# Reading a nanobody interface on a LytTR DNA-binding domain

The surface this nanobody covers is a largely hydrophobic patch of helices, short strands and loops at the C-terminal end of its target, a LytTR family transcriptional regulator DNA-binding domain-containing protein from Eubacteriales.

Target: MVENNVESVRENDRYLEAIINRKKRTIPIASIEYVESRGRKIVLHLGCGEMTFYSKISEIEEKLVNNGFVRVHQSFMVRMADISKISRTAIKCGKIEVPVSRRYYGELRKILE

Starting nanobody: QVQLVESGGGLVQPGGSLRLSCAASGISLRGAIVGWYRQAPGKQRELVARSISGPFTKYADSVKGRFTISRDNDKSTVYLQMNSLKPEDTAVYYCNIRTFISILSGGTDSWGQGTQVTVSS

Backbone model:
Amino acid sequence: MVENNVESVRENDRYLEAIINRKKRTIPIASIEYVESRGRKIVLHLGCGEMTFYSKISEIEEKLVNNGFVRVHQSFMVRMADISKISRTAIKCGKIEVPVSRRYYGELRKILE
Amino acid sequence: QVQLVESGGGLVQPGGSLRLSCAASGISLRGAIVGWYRQAPGKQRELVARSISGPFTKYADSVKGRFTISRDNDKSTVYLQMNSLKPEDTAVYYCNIRTFISILSGGTDSWGQGTQVTVSS
């Protein structure tokens, strides 16, 4: 039994839990490419597929804090380490591109420059 | 409690190499900006290297091509490989990690105590 681990020295895959079709599902955070809010639903983009469930983007933001995701738009979150290019209106993350809001763009520039 | 402990400093001859390590506890490196700064006597602390991702890695002009910043998020450790060291690299080297709850509210900086690097013949 590991005792008094001052920090999570090793971070195993972490999971997001969601209710999908009345069942609790666990989604590896590492599998998420980006997060989108559509109306009352969250869409998790997983590359080859999507998972959709009822939730608010603010709730997802709280669950993904310290897991490398950052909110960049009222409706979008991306993994900070995957950001490859930013512009006034969009953020490129690998093969994908998502919108960025003006307020987020301003602060993200300061972080990335 | 967040603690950053640097190691790997010391005395080395010009042209030599050192590898600095920064062991972080109480903090996650995922999504964080990691960096190394240095301060020579009588000078202001200056950026040496910082990184959030491969595309967003920055080096001071004076160390480009000679120094490499890296990290191991699973071991919560940040590194600085220093090659082709020059007397001008003599300084105390500080580890910095900046974390975010939200990018709109800015980040929180954590600093180490520093490790001395001396390059002298």
């Amino acid at each position: 039994m590991v005792e008094n681990n001052v920090e999570s020295v090793r971070e195993n895959d972490r999971y997001l839990e969601a209710i999908i079709n009345r069942k609790k599902r666990t989604i590896p955070i590492a599998s998420i490419e980006y997060v989108e809010s559509r109306g009352r639903k969250i869409v998790l983009h997983l590359g080859c597929g999507e998972m959709t469930f009822y939730s608010k983007i603010s709730e997802i933001e709280e669950k993904l804090v310290n897991n490398g995701f950052v909110r960049v738009h009222q409706s979008f979150m991306v993994r900070m380490a995957d950001i490859s290019k930013i512009s006034r209106t969009a953020i490129k993350c690998g093969k994908i591109e998502v919108p960025v809001s003006r307020r987020y763009y301003g602060e993200l520039r300061k972080i990335l420059e | 409690q967040v603690q950053l402990v640097e190691s790997g400093g010391g005395l080395v001859q010009p042209g030599g190499s050192l590898r600095l390590s920064c062991a972080a506890s109480g903090i996650s490196l995922r999504g964080a900006i990691v960096g190394w700064y240095r301060q020579a006597p009588g000078k202001q602390r200056e950026l040496v290297a910082r990184s959030i991702s491969g595309p967003f890695t920055k080096y001071a002009d004076s160390v480009k091509g000679r120094f490499t910043i890296s990290r191991d998020n699973d071991k919560s450790t940040v590194y600085l490989q220093m090659n082709s060291l020059k007397p001008e690299d003599t300084a105390v080297y500080y580890c910095n990690i900046r974390t975010f709850i939200s990018i709109l509210s800015g980040g929180t900086d954590s600093w180490g105590q520093g490790t001395q690097v001396t390059v002298s013949s």

Numbering is sequential along each chain, not an antibody scheme. Every structure and binding change here comes from a prediction model's assessment, and nothing is measured. Each candidate carries substitutions in the binder and is compared with the template, the best design so far.

1. Arg50→Met + Phe100→Ile + Ile103→Lys + Leu104→Gln: stronger binder, weaker binder or no change? Arg50 hydrogen-bonds to the target's C-terminal backbone, while the CDR3 trio covers target Val70, Arg103, Tyr104, Leu108 and Ile111. Prediction: much weaker. No reliable pose emerges. Losing hydrogen bonds while putting a charge against hydrophobic residues is a plausible cause.

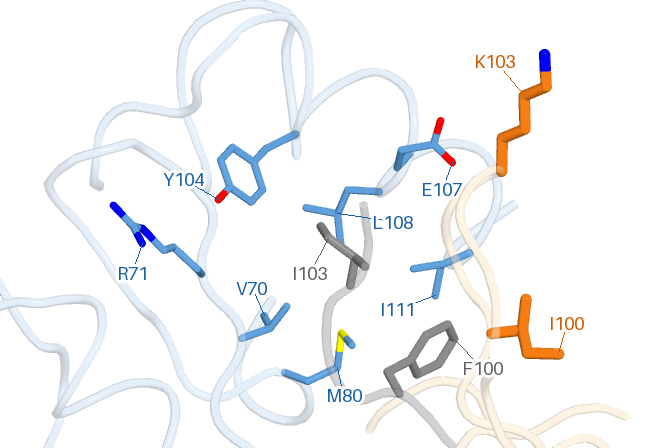
Ile103→Lys and Phe100→Ile overlaid on the earlier pose near target Val70 and Ile111, with old side chains gray, new ones orange and target residues blue. The close-ups each come from a single predicted structure, whose polar contacts are dashed; the text goes by what most predictions agree on, which may be fewer bonds.

2. Would you expect Ile52→Val to loosen the hold? This CDR2 isoleucine rests on target Met80 and Leu112. Prediction: no, it tightens, and this becomes the template. Valine keeps both contacts and adds target Ile111, perhaps because a shorter side chain lets the loop settle closer.

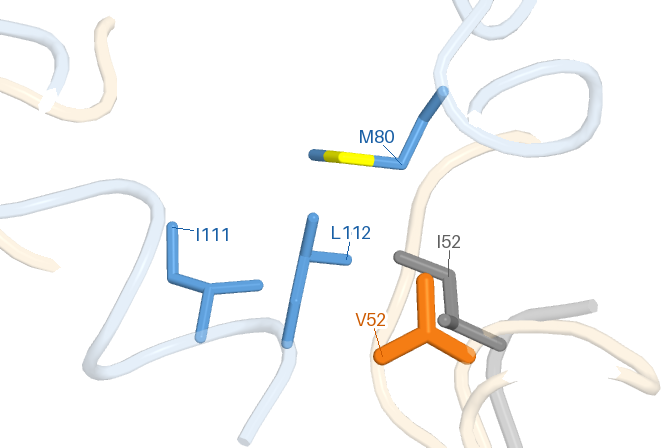
Ile52→Val beside target Met80, Ile111 and Leu112.

3. Where does Gly26→Ile stand against the template? This CDR1 glycine makes no lasting target contact. Prediction: behind. Isoleucine finds no partner either, and Val52 loses target Ile111. The loop may need glycine's flexibility.

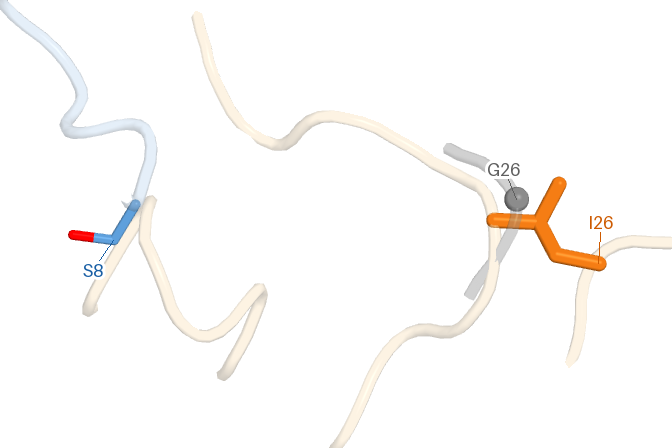
Gly26→Ile with target Ser8.

4. How does Arg30→Leu + Gly31→Leu + Pro55→Ser + Phe56→Leu compare? In CDR1, Arg30 meets target Asn67 and Gly31 grazes Gly68 and Met80. In CDR2, Pro55 brushes target Ile83, and Phe56 covers Ile83, Ser84 and Leu112. Prediction: it probably outperforms the template, and replaces it. The pose shifts: Leu30 keeps target Asn67, Leu31 covers Val65, Gly68 and Met80, Ser55 meets Ser84, and Leu56 meets Ser84 and Ile86. Binder Ser53 and Arg98 gain hydrogen bonds to the target's backbone, though Ser28 loses one. Filling the space beside glycine may help, but the four substitutions share the credit.

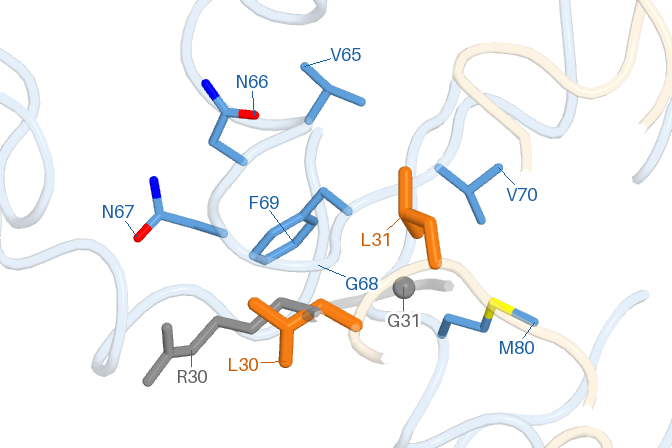
Arg30→Leu and Gly31→Leu near target Val65, Asn67, Gly68 and Met80.

5. Is complex formation favored by Leu30→Arg + Leu31→Gly + Ser55→Gly + Leu56→Arg? These positions hold the contacts just described. Prediction: strongly disfavored. In a shifted pose, Arg30 forms a salt bridge with target Glu11 but sits near the like-charged Arg14. The glycines touch little, and Arg56 bonds to the backbone of target Ser84. The new polar contacts apparently cannot replace the lost packing.

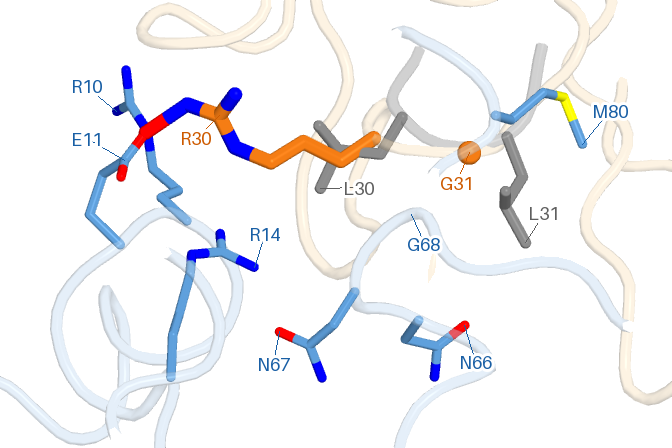
Leu30→Arg and Leu31→Gly with target Glu11, Arg14, Asn67 and Met80.

6. True or false: Leu104→Trp binds less well than the template? The leucine lies against target Arg103 and Tyr104. Prediction: false, it binds about as well, and the template stays. Tryptophan adds target Glu107 while binder Ile103 loses Val70, so gain and loss may cancel.

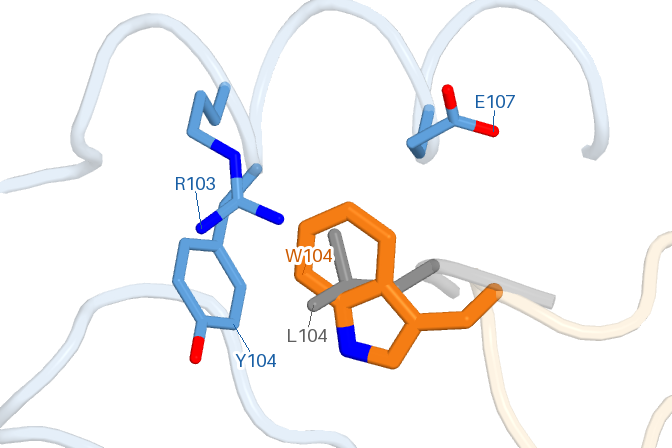
Leu104→Trp beside target Arg103, Tyr104 and Glu107.

7. Stronger, weaker or unchanged with Thr99→Arg + Gly107→Ser? In CDR3, Thr99 has no consistent target contact and Gly107 skims target Ile111. Prediction: stronger, giving a new template. Ser107 packs against target Ile111, and binder Leu104 reaches Glu107. Arg99 makes no steady contact, but it could shape the loop, so serine cannot take sole credit.

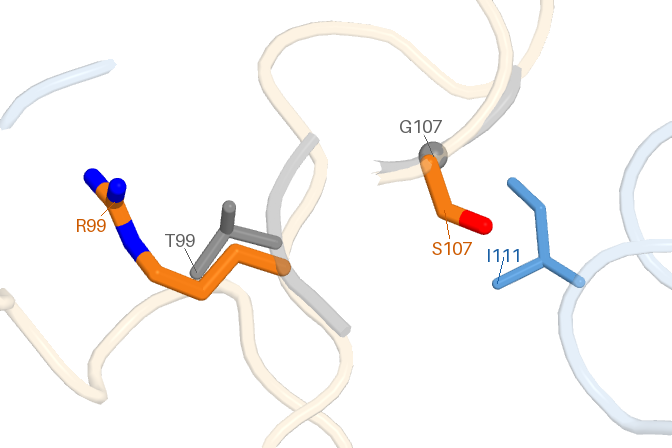
Gly107→Ser and Thr99→Arg with target Ile111.

8. Does Leu30→Gln + Leu31→Pro + Phe100→Gly + Leu104→Pro loosen the hold? The CDR1 leucines cover target Asn67, Gly68 and Met80. Phe100 spans target Val70, Met80 and Ile111, and Leu104 lies along the C-terminal helix. Prediction: yes, greatly. The pose moves and all four replacements make little or no contact, probably because so much hydrophobic bulk is gone.

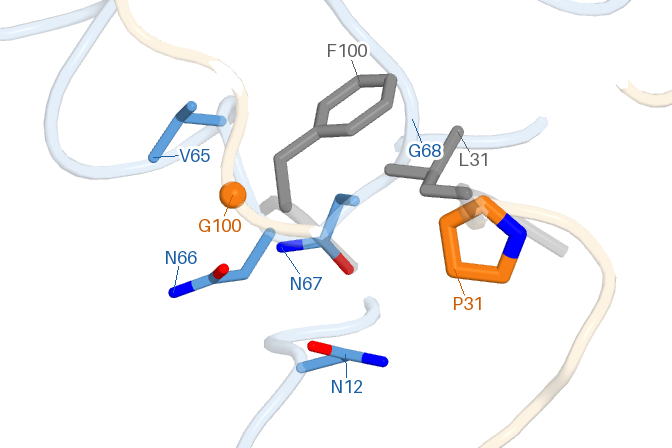
Leu31→Pro and Phe100→Gly near target Val65 to Gly68, with the old binder overlaid on the new pose.

9. Where does Leu31→Gly + Ile33→Val + Ile101→Lys + Ser102→His land? Leu31 meets target Gly68 and Met80, Ile33 meets Ile111 and Leu112, Ile101 meets Val65, and Ser102 grazes Glu61. Prediction: far behind the template. In a shifted pose, Lys101 forms a salt bridge with target Glu62 and His102 hydrogen-bonds to Tyr104, but Gly31 and Val33 hardly reach the target. Again, polar gains seem a poor trade for packing.

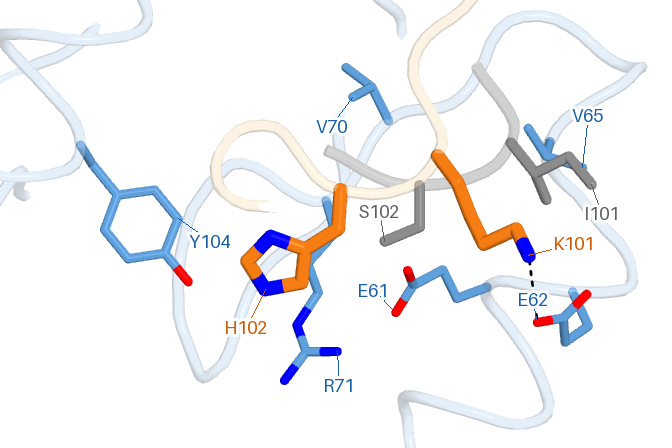
Ile101→Lys and Ser102→His near target Glu62, Arg71 and Tyr104, with the old binder overlaid on the new pose.

10. How does Ser53→Phe fare against the template? Serine touches target Ala81 and hydrogen-bonds to the backbone of Ile83. Prediction: it probably underperforms. The ring reaches target Met80, Ile83, Ile86 and Leu112, but the hydrogen bond goes and binder Ser55 leaves Ser84. A small polar side chain seems to suit this spot better.

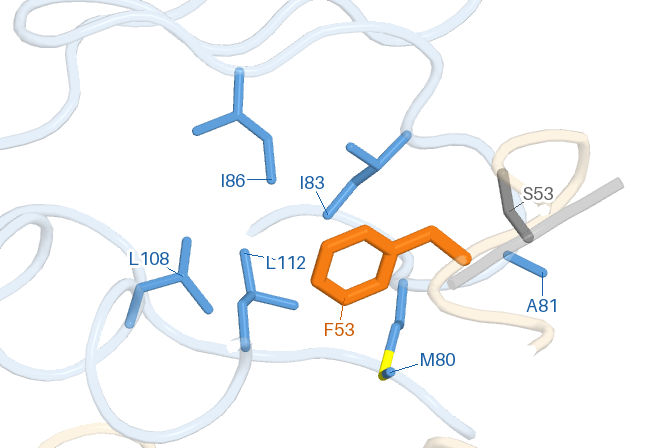
Ser53→Phe among target Met80, Ala81, Ile83, Ile86 and Leu112.

11. Does Phe100→Tyr favor or disfavor the complex? The ring sits among target Val70, Met80 and Ile111. Prediction: strongly disfavored. Tyrosine loses Val70, and binder Arg50 and Arg98 each lose a hydrogen bond to the target's backbone. The added hydroxyl probably fits badly in this nonpolar site and disturbs nearby contacts.

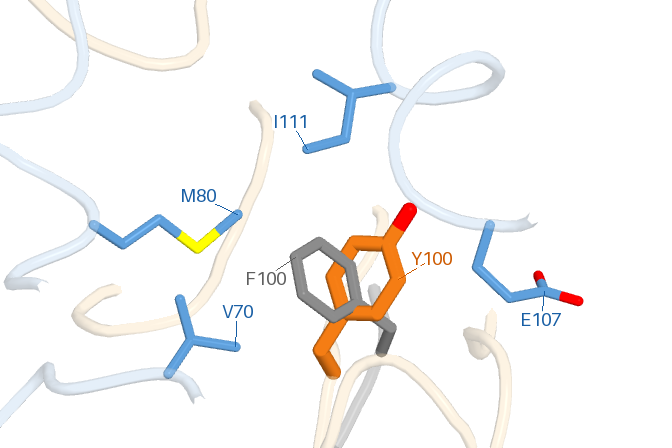
Phe100→Tyr with target Val70, Met80 and Ile111.

12. True or false: Ala32→Glu + Leu104→Phe weakens binding? Ala32 just brushes target Met80, and Leu104 meets Arg103, Tyr104 and Glu107. Prediction: true, by a wide margin. Both positions keep their partners, but binder Leu30 loses target Asn67 and Ile103 loses Val70. Since tryptophan is tolerated at 104, the charge beside Met80 is the likelier cause, though it is not tested alone.

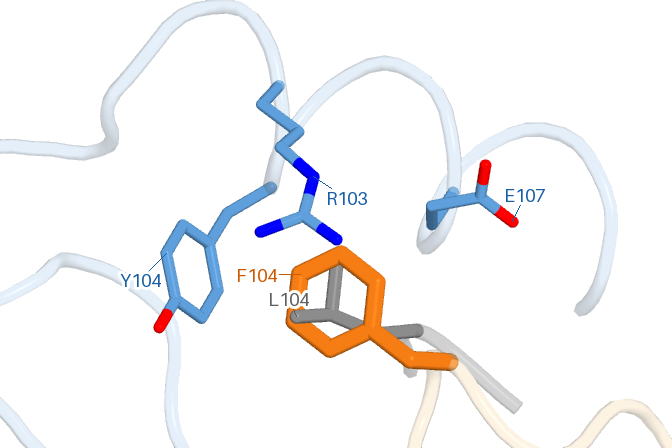
Leu104→Phe against target Arg103, Tyr104 and Glu107.

13. Is Ile33→Leu + Leu56→Phe stronger, weaker or the same? Ile33 contacts target Ile111 and Leu112, and Leu56 contacts Ile83, Ser84 and Ile86. Prediction: much weaker. Leu33 only grazes Ile111, Phe56 trades Ile86 for Leu112, and binder Arg50, Ser53 and Arg98 each lose a hydrogen bond. Side-chain shape seems to matter even when the chemistry stays hydrophobic.

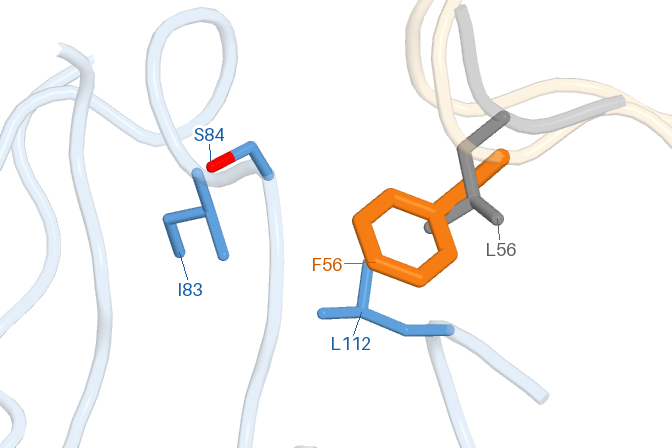
Leu56→Phe near target Ile83, Ser84 and Leu112, with the old binder overlaid on the new pose.

14. Would Leu31→Ile loosen the grip? Leucine lies on target Gly68 and Met80. Prediction: yes, it loosens. Isoleucine keeps both and adds target Val65, so the contacts do not explain the drop. Branching next to the backbone may suit this loop less well.

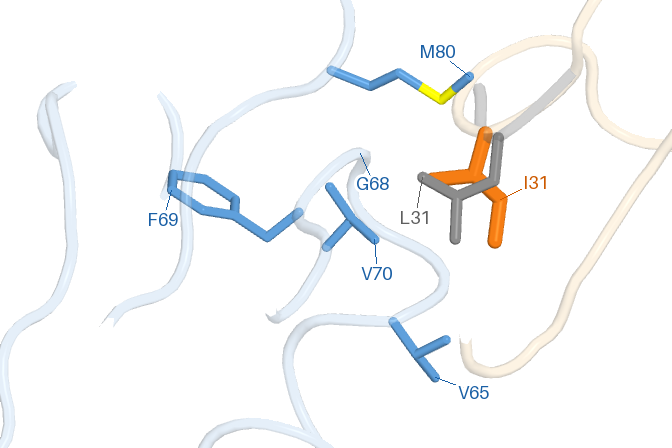
Leu31→Ile near target Val65, Gly68 and Met80.

15. Is Val52→Ala + Phe100→Tyr + Ile101→Thr + Gly106→Ala ahead, behind or level? Val52 meets target Met80, Phe100 meets Val70, Met80 and Ile111, Ile101 meets Val65, and Gly106 skims Ile111. Prediction: far behind. Tyr100 keeps only Ile111, and the others touch faintly or not at all. Tyrosine is costly alone and could account for much of this.

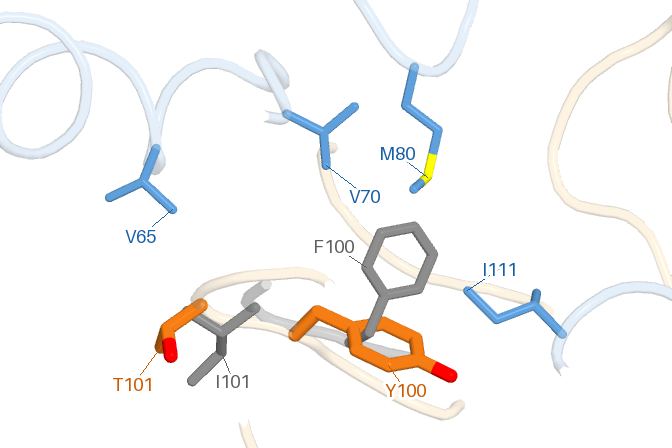
Phe100→Tyr and Ile101→Thr with target Val65, Val70, Met80 and Ile111.

16. How does Leu31→Arg + Arg50→Leu + Arg98→His + Ile103→Val measure up? Leu31 covers target Gly68 and Met80, both arginines bond to the target's C-terminal backbone, and Ile103 spans Val70, Tyr104, Glu107, Leu108 and Ile111. Prediction: it probably falls far short of the template. The pose shifts, Leu50 and His98 pack without those bonds, and Val103 keeps only Tyr104. Arg31's new bond to the backbone of target Val65 seems too little to compensate.

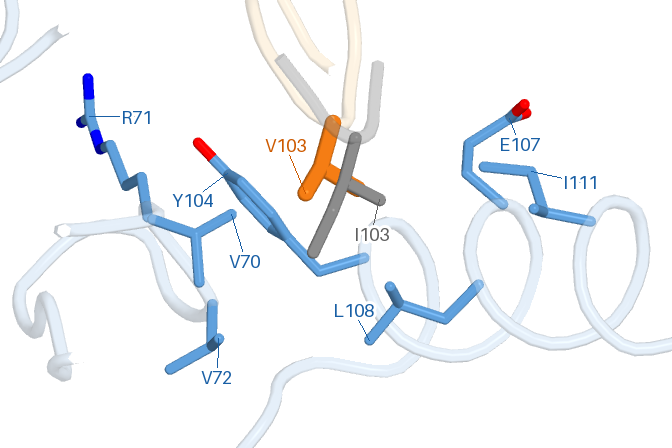
Ile103→Val among target Val70, Tyr104, Leu108 and Ile111.

17. Is the complex favored by Ile33→Val + Ser53→Tyr + Arg98→Val + Ser107→Ile? Ile33, Arg98 and Ser107 all contact target Ile111, and Ser53 bonds to the backbone of Ile83. Prediction: strongly disfavored. The model finds no dependable pose. Losing the hydrogen-bonding side chains of Ser53 and Arg98 may contribute, but the effects cannot be separated.

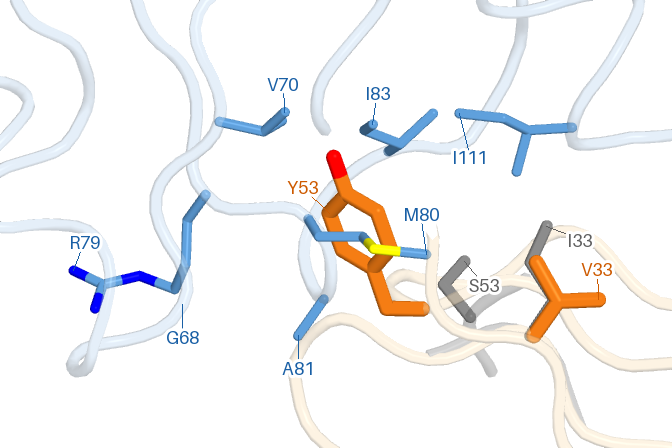
Ser53→Tyr and Ile33→Val overlaid on the earlier pose near target Met80, Ile83 and Ile111.

The best design is candidate 7, carrying Arg30→Leu + Gly31→Leu + Ile52→Val + Pro55→Ser + Phe56→Leu + Thr99→Arg + Gly107→Ser. It is predicted to bind far better than the start, with a confidently modelled interface.

Final nanobody: QVQLVESGGGLVQPGGSLRLSCAASGISLLLAIVGWYRQAPGKQRELVARSVSGSLTKYADSVKGRFTISRDNDKSTVYLQMNSLKPEDTAVYYCNIRRFISILSGSTDSWGQGTQVTVSS

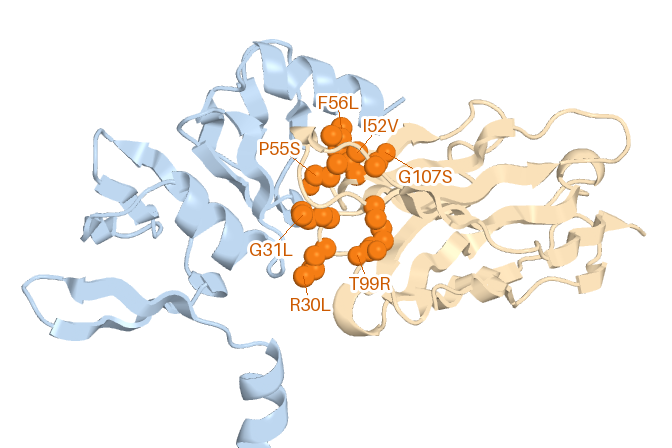
The final complex, with the target pale blue, the binder pale orange and side chains that differ from the start as orange spheres.

So what does this target want? The predictions favor closely fitted hydrophobic side chains over target Val70, Met80, Ile111 and Leu112, supplied by binder Leu31, Ile33, Val52, Phe100 and Ile103. Binder Leu30, Leu56 and Ile101 extend the packing outward, and position 104 accepts leucine or tryptophan.

They also favor hydrogen bonds to the target's backbone, from binder Arg50 and Arg98 at the C-terminus and from Ser53 at Ile83. Small serines at binder positions 55 and 107 add contact. The evidence is firmest at positions 26, 31, 52, 53, 100 and 104, which are each tested alone.

The predictions argue against isoleucine at binder positions 26 or 31, a bulky ring at 53, tyrosine at 100, and giving up central packing for salt bridges at the edge. More contacts alone do not make a better predicted binder.